# Mutating a minibinder against a Fic family protein

The target is a Fic family protein from Euryarchaeota.

Target sequence: MEEFTIEEIIGYHKEIIENSDFEGDQGQAGEFLNYGNLDFTIEFSNNYTDPFEKAAYLLHGIAKGHPFVQGNKRLAFLLSSLVLWRTPECYTIISSKEENDAFVREIAKGNKTFEEVTIWLRTIVKKEL

Starting binder sequence: MTKEELKALVNLFYSVFIHGIPKGGKPPDDYDPMYYPAFDDDSPENQAKLRKEYIELLRKVFR

This is the structural model for those sequences.
């Protein structure tokens, strides 16, 4: 299972923000609230061998931990989807936009545990292999 | 991954997984939205097409 570098994640964040017309995103590409929080979350996620736990740790840690000024939920969801894709099974997320939005907002509010996020990710994927 | 592939990935990610805002509508007032300005093409047929394009890009970039 390949590991993200912090430089790659910053690159994803910049593209997410630069590809956004949302007024609150303007000028926020790569702008941190807490760089150390992101660095720790990435590093610790590499302790998981289960791709659903790794994806959930990144999703929970970034959406709730809020390491950037803007785009944390969108980035967190993108990264989790990529972790799941980069498995032998090539898992893809099949849940609706409405379900994704609702659940990820609850993560950001602190209303979902890491375990609940892991379980959720297992329920919303299909194998593409 | 090239810069062009990164842009394509994020565009398709937005189109498949993130809410479109209807033309003439407003996003919610929050600081970290799961929204972007919508195109008027949220039909199931078009969403299936965009999902297929997204998966094809993933296979190209990550294989």
């Amino acid at each position: 299972m390949e590991e993200f570098t912090i430089e790659e994640i910053i690159g994803y964040h910049k593209e997410i923000i630069e590809n956004s017309d949302f007024e609150g995103d303007q000028g926020q590409a790569g702008e941190f609230l807490n760089y150390g929080n992101l660095d720790f979350t990435i590093e610790f996620s590499n302790n998981y061998t289960d791709p659903f736990e790794k994806a959930a740790y990144l999703l929970h840690g970034i959406a709730k931990g809020h390491p950037f000024v803007q785009g944390n939920k969108r980035l967190a969801f993108l990264l989790s989807s990529l972790v799941l894709w980069r498995t032998p099974e090539c898992y893809t997320i099949i849940s609706s936009k409405e379900e994704n939005d609702a659940f990820v907002r609850e993560i950001a509010k602190g209303n979902k545990t890491f375990e609940e996020v892991t379980i959720w990710l297992r329920t919303i994927v299909k194998k593409e292999l | 991954m090239t810069k062009e592939e990164l842009k394509a990935l994020v565009n398709l990610f937005y189109s498949v997984f993130i809410h479109g805002i209807p033309k003439g509508g407003k996003p919610p007032d929050d600081y970290d939205p799961m929204y972007y300005p919508a195109f008027d093409d949220d039909s199931p047929e078009n969403q299936a097409k965009l999902r297929k394009e997204y998966i094809e890009l993933l296979r190209k970039v990550f294989r």

All structures and effects on binding described here come from computational prediction, and none from a laboratory measurement.

## Trial 1: Asn11Asp

Asn11Asp leaves predicted binding essentially unchanged. In the binder's first helix, Asn11 hydrogen-bonds to target Asn19, which the aspartate only grazes. Binder Lys7 picks up a hydrogen bond to the same residue, perhaps compensating. The starting design remains the running best.

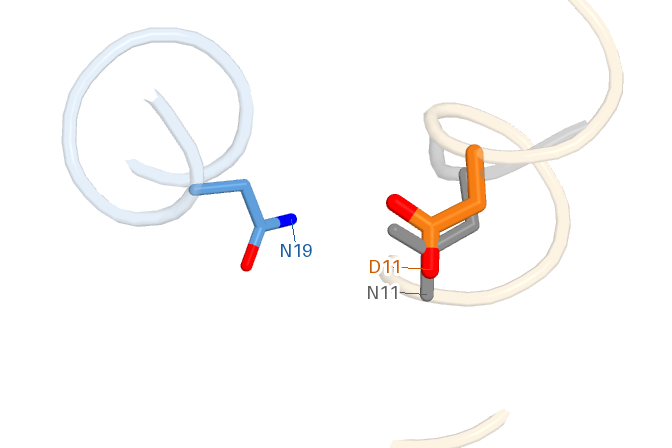
Asn11Asp beside target Asn19, with the old side chain gray, the new one orange and the target residue blue. In every panel, a dashed line is a polar contact in that particular model; only those that persist from model to model count as bonds in the text.

## Trial 2: Phe13Val/Asp30Trp

With Phe13Val/Asp30Trp, the design is predicted to bind far worse. Valine still meets target Phe77 and Leu78 from the first helix, but offers less hydrophobic surface than phenylalanine. In the binder's long central loop, tryptophan removes Asp30's salt bridge to target Arg105. Either loss could matter, and both mutations are dropped.

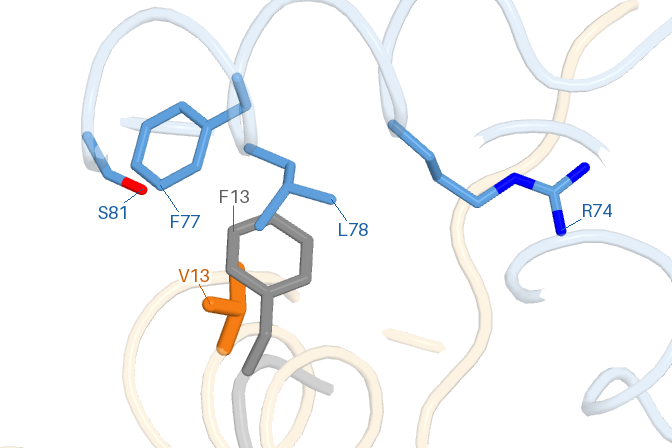
Phe13Val with target Arg74, Phe77, Leu78 and Ser81.

## Trial 3: Leu9Val/Arg59Asn

Leu9Val/Arg59Asn is predicted to be harmless, but brings no gain and is not kept. Shortening Leu9 in the first helix nearly removes its contact with target Leu82. In the second helix, Asn59 still lies against target Trp85 but lacks arginine's hydrogen bond to the backbone of target Glu128. Both interactions appear dispensable.

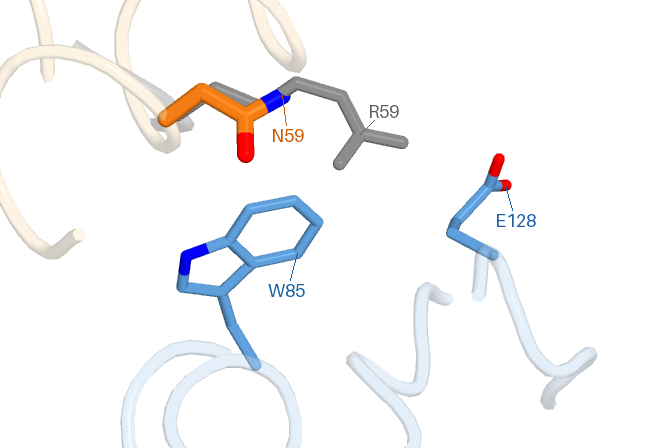
Arg59Asn with target Trp85 and Glu128.

## Trial 4: Phe17Tyr/Tyr54Pro

Phe17Tyr/Tyr54Pro is computed to be strongly unfavorable and is discarded. In the running best, Phe17 rests against target Ile93, while Tyr54 only skims target Ser81 and Leu82. The mutant cannot be placed reliably on the target, so its contacts are unknown. Proline lacks a backbone NH and may disrupt the second helix, although the added hydroxyl at position 17 could also contribute.

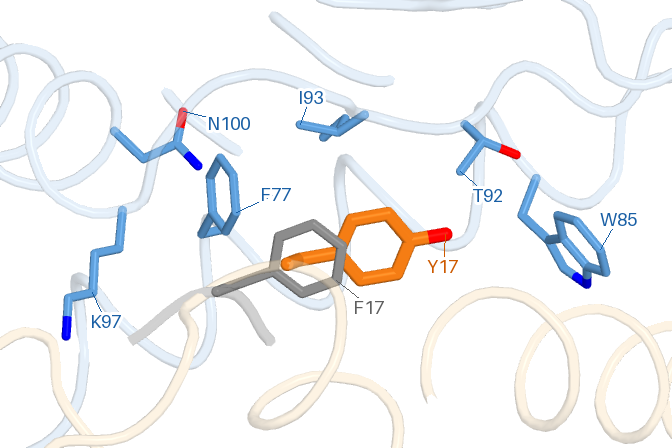
Phe17Tyr with target residues including Phe77, Ile93, Lys97 and Asn100.

## Trial 5: Phe13Leu/Tyr14Asp

Phe13Leu/Tyr14Asp sharply reduces predicted binding, so the running best stands. The pair removes neighboring rings from the first helix: Phe13, which contacts target Phe77 and Leu78, and Tyr14, which contacts target Ile16 and Arg74. No dependable binding arrangement emerges. Shrinking a hydrophobic side chain while putting a charge next to it may suit this largely nonpolar patch poorly.

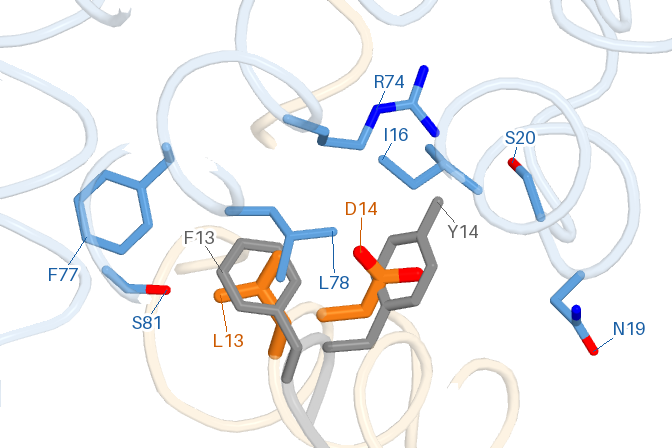
Phe13Leu/Tyr14Asp with target residues including Ile16, Arg74, Phe77 and Leu78.

## Trial 6: Ile18Leu/Tyr36Ala

The Ile18Leu/Tyr36Ala design is predicted to bind better and becomes the running best. Both positions lie in the central loop. Ile18 hardly reaches target Lys97, whereas leucine, which branches farther from the backbone, settles against target Arg74. Tyr36 has no consistent partner, and alanine just brushes target Phe22. Binder Ile21 also gains contact with that ring. The loop may fit more closely, but neither mutation can take the credit alone.

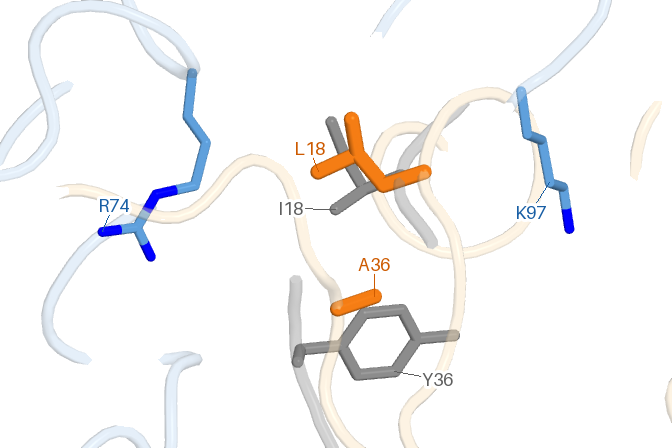
Ile18Leu/Tyr36Ala with target Arg74 and Lys97.

## Trial 7: Leu6Glu/Tyr14Pro

Leu6Glu/Tyr14Pro is predicted to be harmful and is left behind. Glutamate keeps leucine's contacts with target Tyr12 and Glu15, but brings a negative charge close to the latter. Proline gives up Tyr14's contacts with target Ile16, Asn19 and Arg74. Charge repulsion and distortion of the first helix by proline are both plausible causes.

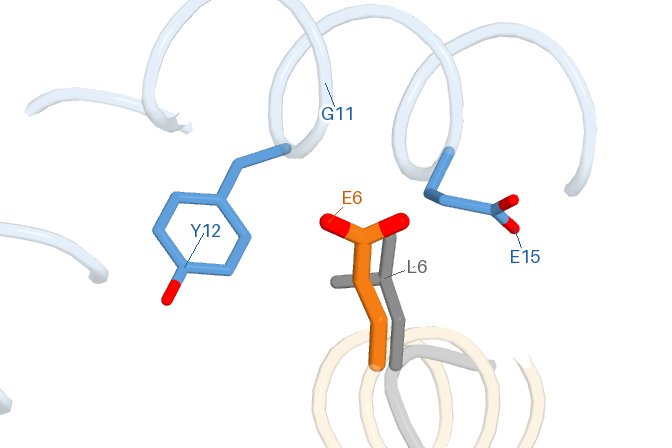
Leu6Glu with target Gly11, Tyr12 and Glu15.

## Trial 8: Arg51Met/Phe62Arg

With Arg51Met/Phe62Arg, the binder is predicted to bind much more weakly. From the second helix, Arg51 hydrogen-bonds to target Thr92 and the Ile93 backbone, bonds that methionine's side chain cannot donate. Near the binder's C-terminus, Phe62 nestles among target Leu82, Trp85 and Arg86, while arginine makes only glancing contacts. The pair may loosen two anchors at once, and is rejected.

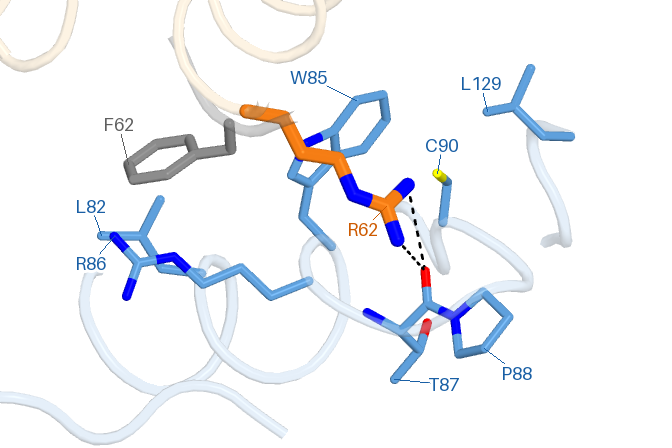
Phe62Arg with target residues including Leu82, Trp85 and Arg86.

## Trial 9: Leu9Met/Val10Tyr

Leu9Met/Val10Tyr greatly reduces predicted binding and is not retained. Methionine keeps the contact with target Leu82 and adds Leu78. Val10 sits against target Glu15 and Ile16, whereas tyrosine reaches Ile16 and Asn19 and takes over binder Tyr14's hydrogen bond to the Ile16 backbone. The larger side chains may crowd the first helix, though the contacts alone do not explain so large a drop.

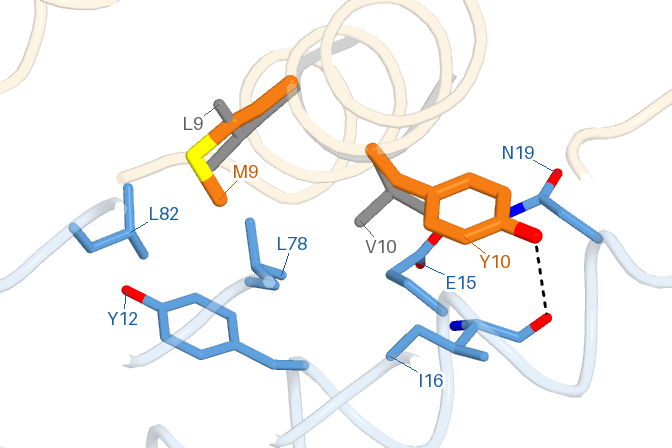
Leu9Met/Val10Tyr with target residues including Ile16, Asn19, Leu78 and Leu82.

## Trial 10: Asp30Ala/Leu58Tyr

Asp30Ala/Leu58Tyr is computed to be highly unfavorable, leaving the running best in place. Alanine loses the salt bridge to target Arg105, but binder Asp29 forms one instead. In the second helix, tyrosine extends Leu58's contact with target Trp85 to Leu82 and Arg86, and hydrogen-bonds to the target backbone. These contacts give no clear reason for the result, a reminder that added interactions need not mean a better fit.

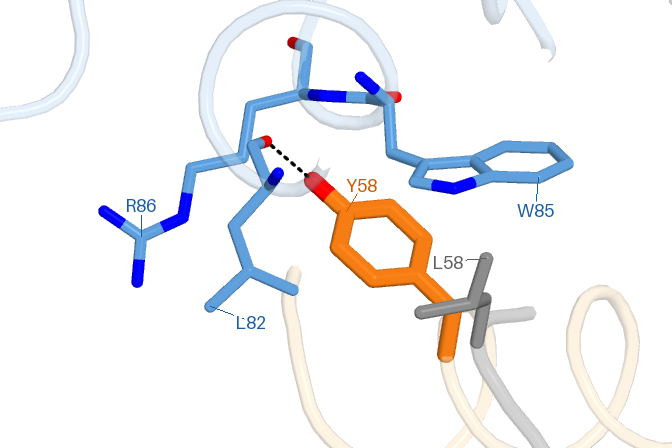
Leu58Tyr with target Leu82, Trp85 and Arg86.

## Trial 11: Tyr14Ala

Tyr14Ala improves predicted binding and is carried forward. Tyrosine hydrogen-bonds to target Arg74 and the Ile16 backbone, while alanine has only a faint contact with target Asn19. Elsewhere, binder His19 gains a hydrogen bond to target Asp101, and the backbone of binder Ala38 gains one to target Asp21. Removing the ring may let the loop seat itself better. The earlier losses involving position 14 therefore probably reflect aspartate, proline or their partner mutations, rather than a need for tyrosine.

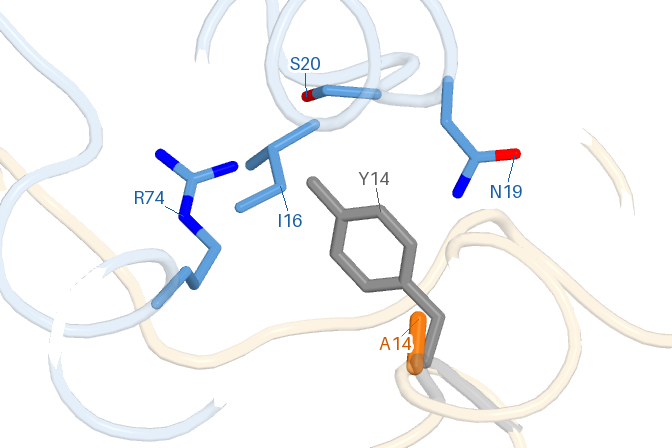
Tyr14Ala with target Ile16, Asn19, Ser20 and Arg74.

## Trial 12: His19Pro/Pro33Thr

The His19Pro/Pro33Thr design is predicted to bind more tightly and takes over as the running best. Pro19 stays against target Asp101 without histidine's hydrogen bond. Thr33 preserves proline's contact with target Phe22 and its backbone hydrogen bond to target Arg74. Binder Leu18 now reaches target Phe77, and binder Asp32 gains hydrogen bonds to target His66 and Asn72 while losing a salt bridge to Arg74. Relocating a rigid proline may favor a more suitable loop shape.

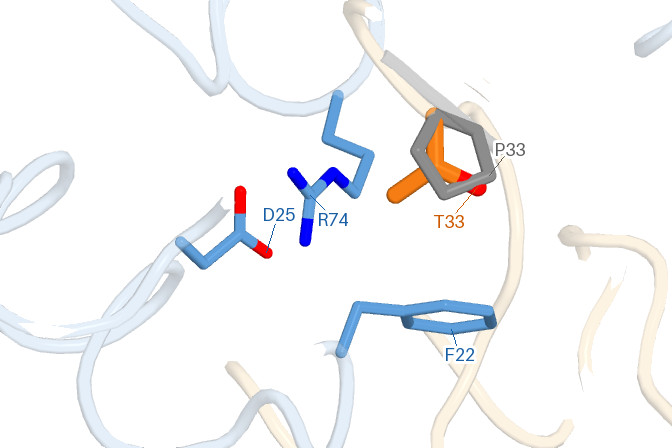
Pro33Thr with target Phe22, Asp25 and Arg74.

## Trial 13: Ile21Val

Ile21Val is predicted to be helpful and joins the running best. Neither side chain makes lasting contact with the target from this loop position. The salt bridge to target Arg105 passes from binder Asp30 to Asp29, and binder Asp32 loses its bond to target Asn72. Direct contacts do not explain the gain, which may come from loop shape.

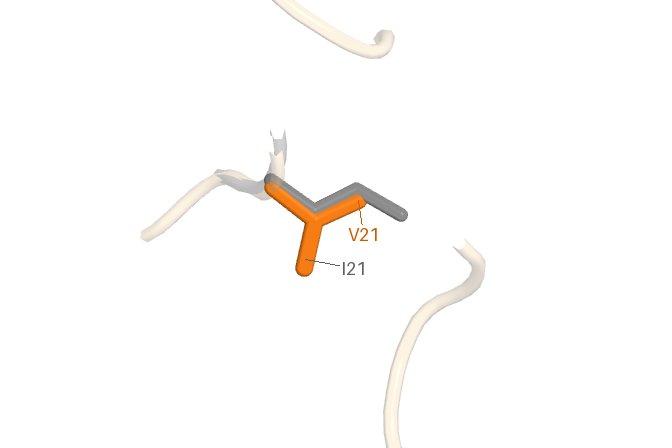
Ile21Val, with no target residue near enough to be drawn.

## Trial 14: Thr33Glu/Met34Glu

With Thr33Glu/Met34Glu, predicted binding is severely reduced, and the pair is dropped. Glu33 keeps the backbone bond to target Arg74 but leaves Phe22 for Gln70. Binder Met34 lies among target Lys73, Phe77, Asp101 and Val104, whereas glutamate engages Lys73 and Arg74, forming a salt bridge with the latter. Charge pairing apparently fails to replace the lost nonpolar contacts.

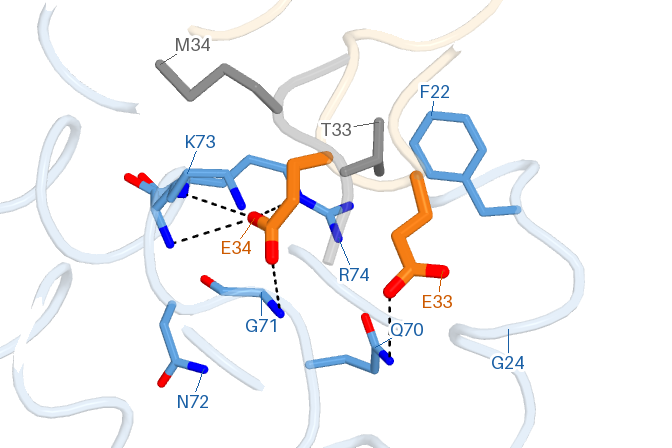
Thr33Glu/Met34Glu with target residues including Phe22, Gln70, Lys73 and Arg74.

## Trial 15: Pro27Ser/Met34Phe

The Pro27Ser/Met34Phe design is predicted to bind far worse and is set aside. Serine loses proline's contact with target Phe22. Phenylalanine keeps methionine's partners and adds target Arg74 and Asn100, but binder Leu18 loses target Phe77 and binder Asp32 loses target His66. The ring may displace its neighbors, or serine may slacken the loop.

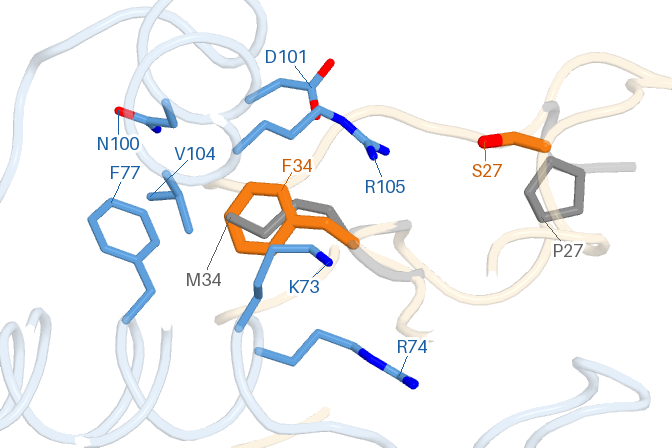
Pro27Ser/Met34Phe with target residues including Lys73, Phe77, Asp101 and Val104.

## Trial 16: Asp30Phe/Thr33Gln

Asp30Phe/Thr33Gln is computed to be unfavorable and is not adopted. Asp30 now only skims target Phe22, and phenylalanine finds target Glu23 and Gly24. Gln33 stays beside target Phe22 but lacks threonine's backbone hydrogen bond to target Arg74. That loss suggests a shifted loop, which either mutation could cause.

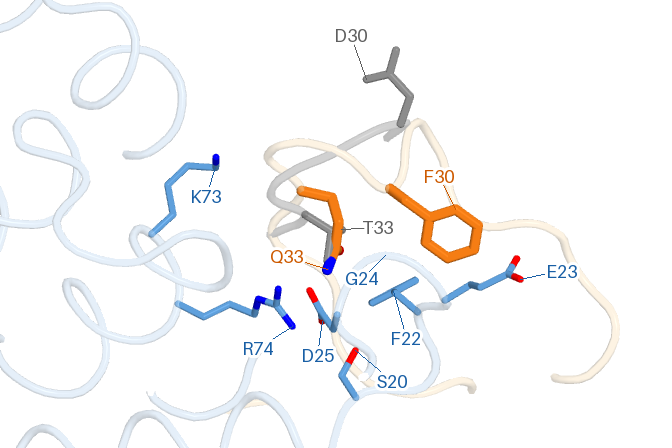
Asp30Phe/Thr33Gln with target residues including Phe22, Glu23, Gly24 and Arg74.

## Trial 17: Asn11Leu/Arg59Lys

After Asn11Leu/Arg59Lys, predicted binding is about unchanged, so the running best stays. Leucine makes fuller contact with target Asn19 than asparagine does, while binder Val10 and Pro37 lose theirs. Lysine lies against target Trp85 as arginine does. Together with trials 1 and 3, this suggests that both helix positions tolerate varied chemistry.

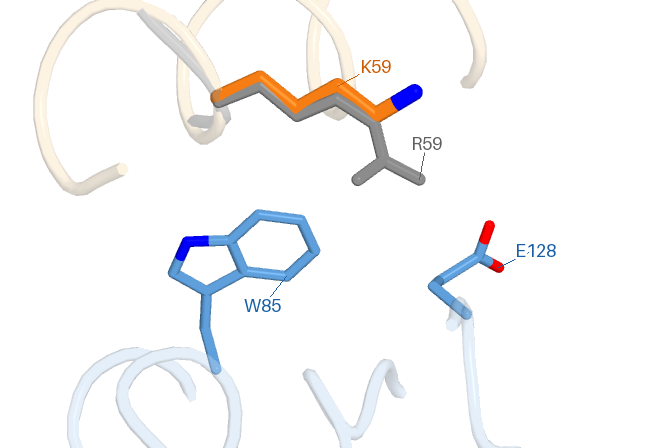
Arg59Lys with target Trp85 and Glu128.

## Trial 18: Asp32Ser

The Asp32Ser mutant is predicted to bind more weakly and is rejected. In the loop, Asp32 forms a salt bridge with target Lys73 and side-chain or backbone hydrogen bonds with target His66, Gln70, Gly71 and Lys73. Serine trades this network for a hydrogen bond to target Arg105. As the only mutation here, it suggests that aspartate's charge and reach matter.

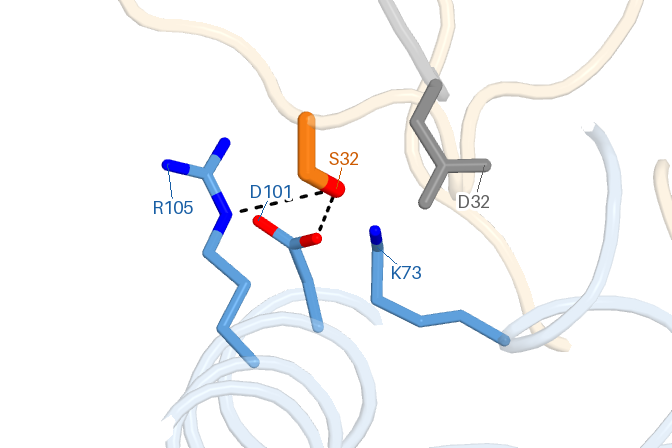
Asp32Ser with target Lys73, Asp101 and Arg105, the old binder superimposed on the new pose.

## The final design

The overall best is the design from trial 13, carrying Tyr14Ala/Ile18Leu/His19Pro/Ile21Val/Pro33Thr/Tyr36Ala. It is predicted to bind far better than the starting design, and its interface is modelled with confidence.

Final binder sequence: MTKEELKALVNLFASVFLPGVPKGGKPPDDYDTMYAPAFDDDSPENQAKLRKEYIELLRKVFR

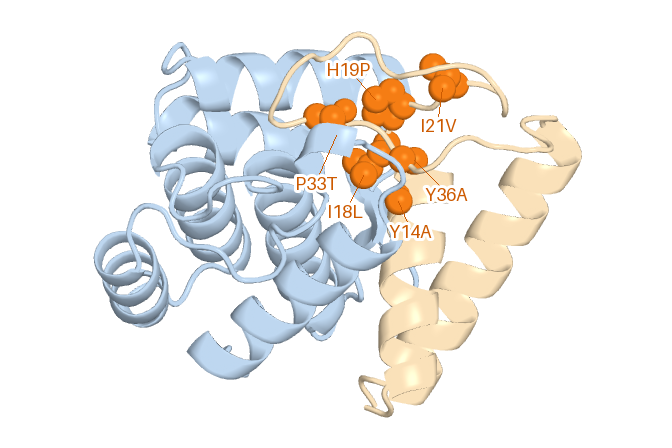
The whole final complex, with the target pale blue, the binder pale orange and side chains that differ from the start as orange spheres.

## What this target wants from a binder

The predictions favor keeping the binder's hydrophobic helix faces. Leu6 and Val10 cover the target's Tyr12, Glu15 and Ile16 surface, Phe13 meets target Phe77 and Leu78, and Phe17 meets target Ile93. Binder Ile55, Leu58 and Phe62 gather around target Trp85, while binder Arg51 donates hydrogen bonds to target Thr92 and Ile93. These assignments rest on contacts and paired mutations, so each residue's share is uncertain. Binder positions 11 and 59 are permissive.

In the loop, the predictions favor aspartate at 32 facing target Lys73, flexible nonpolar side chains at 18 and 34 near target Phe77, and a backbone at 33 that can bond to target Arg74. They also favor alanine over tyrosine at 14, valine over isoleucine at 21, and the pairs Leu18 with Ala36 and Pro19 with Thr33, probably through their effects on how the loop sits.

The predictions disfavor serine at 32 and, on the evidence of paired mutations, proline within the helices, charges at 6, 34 or 62, and aromatic bulk at 10, 30, 34 or 58.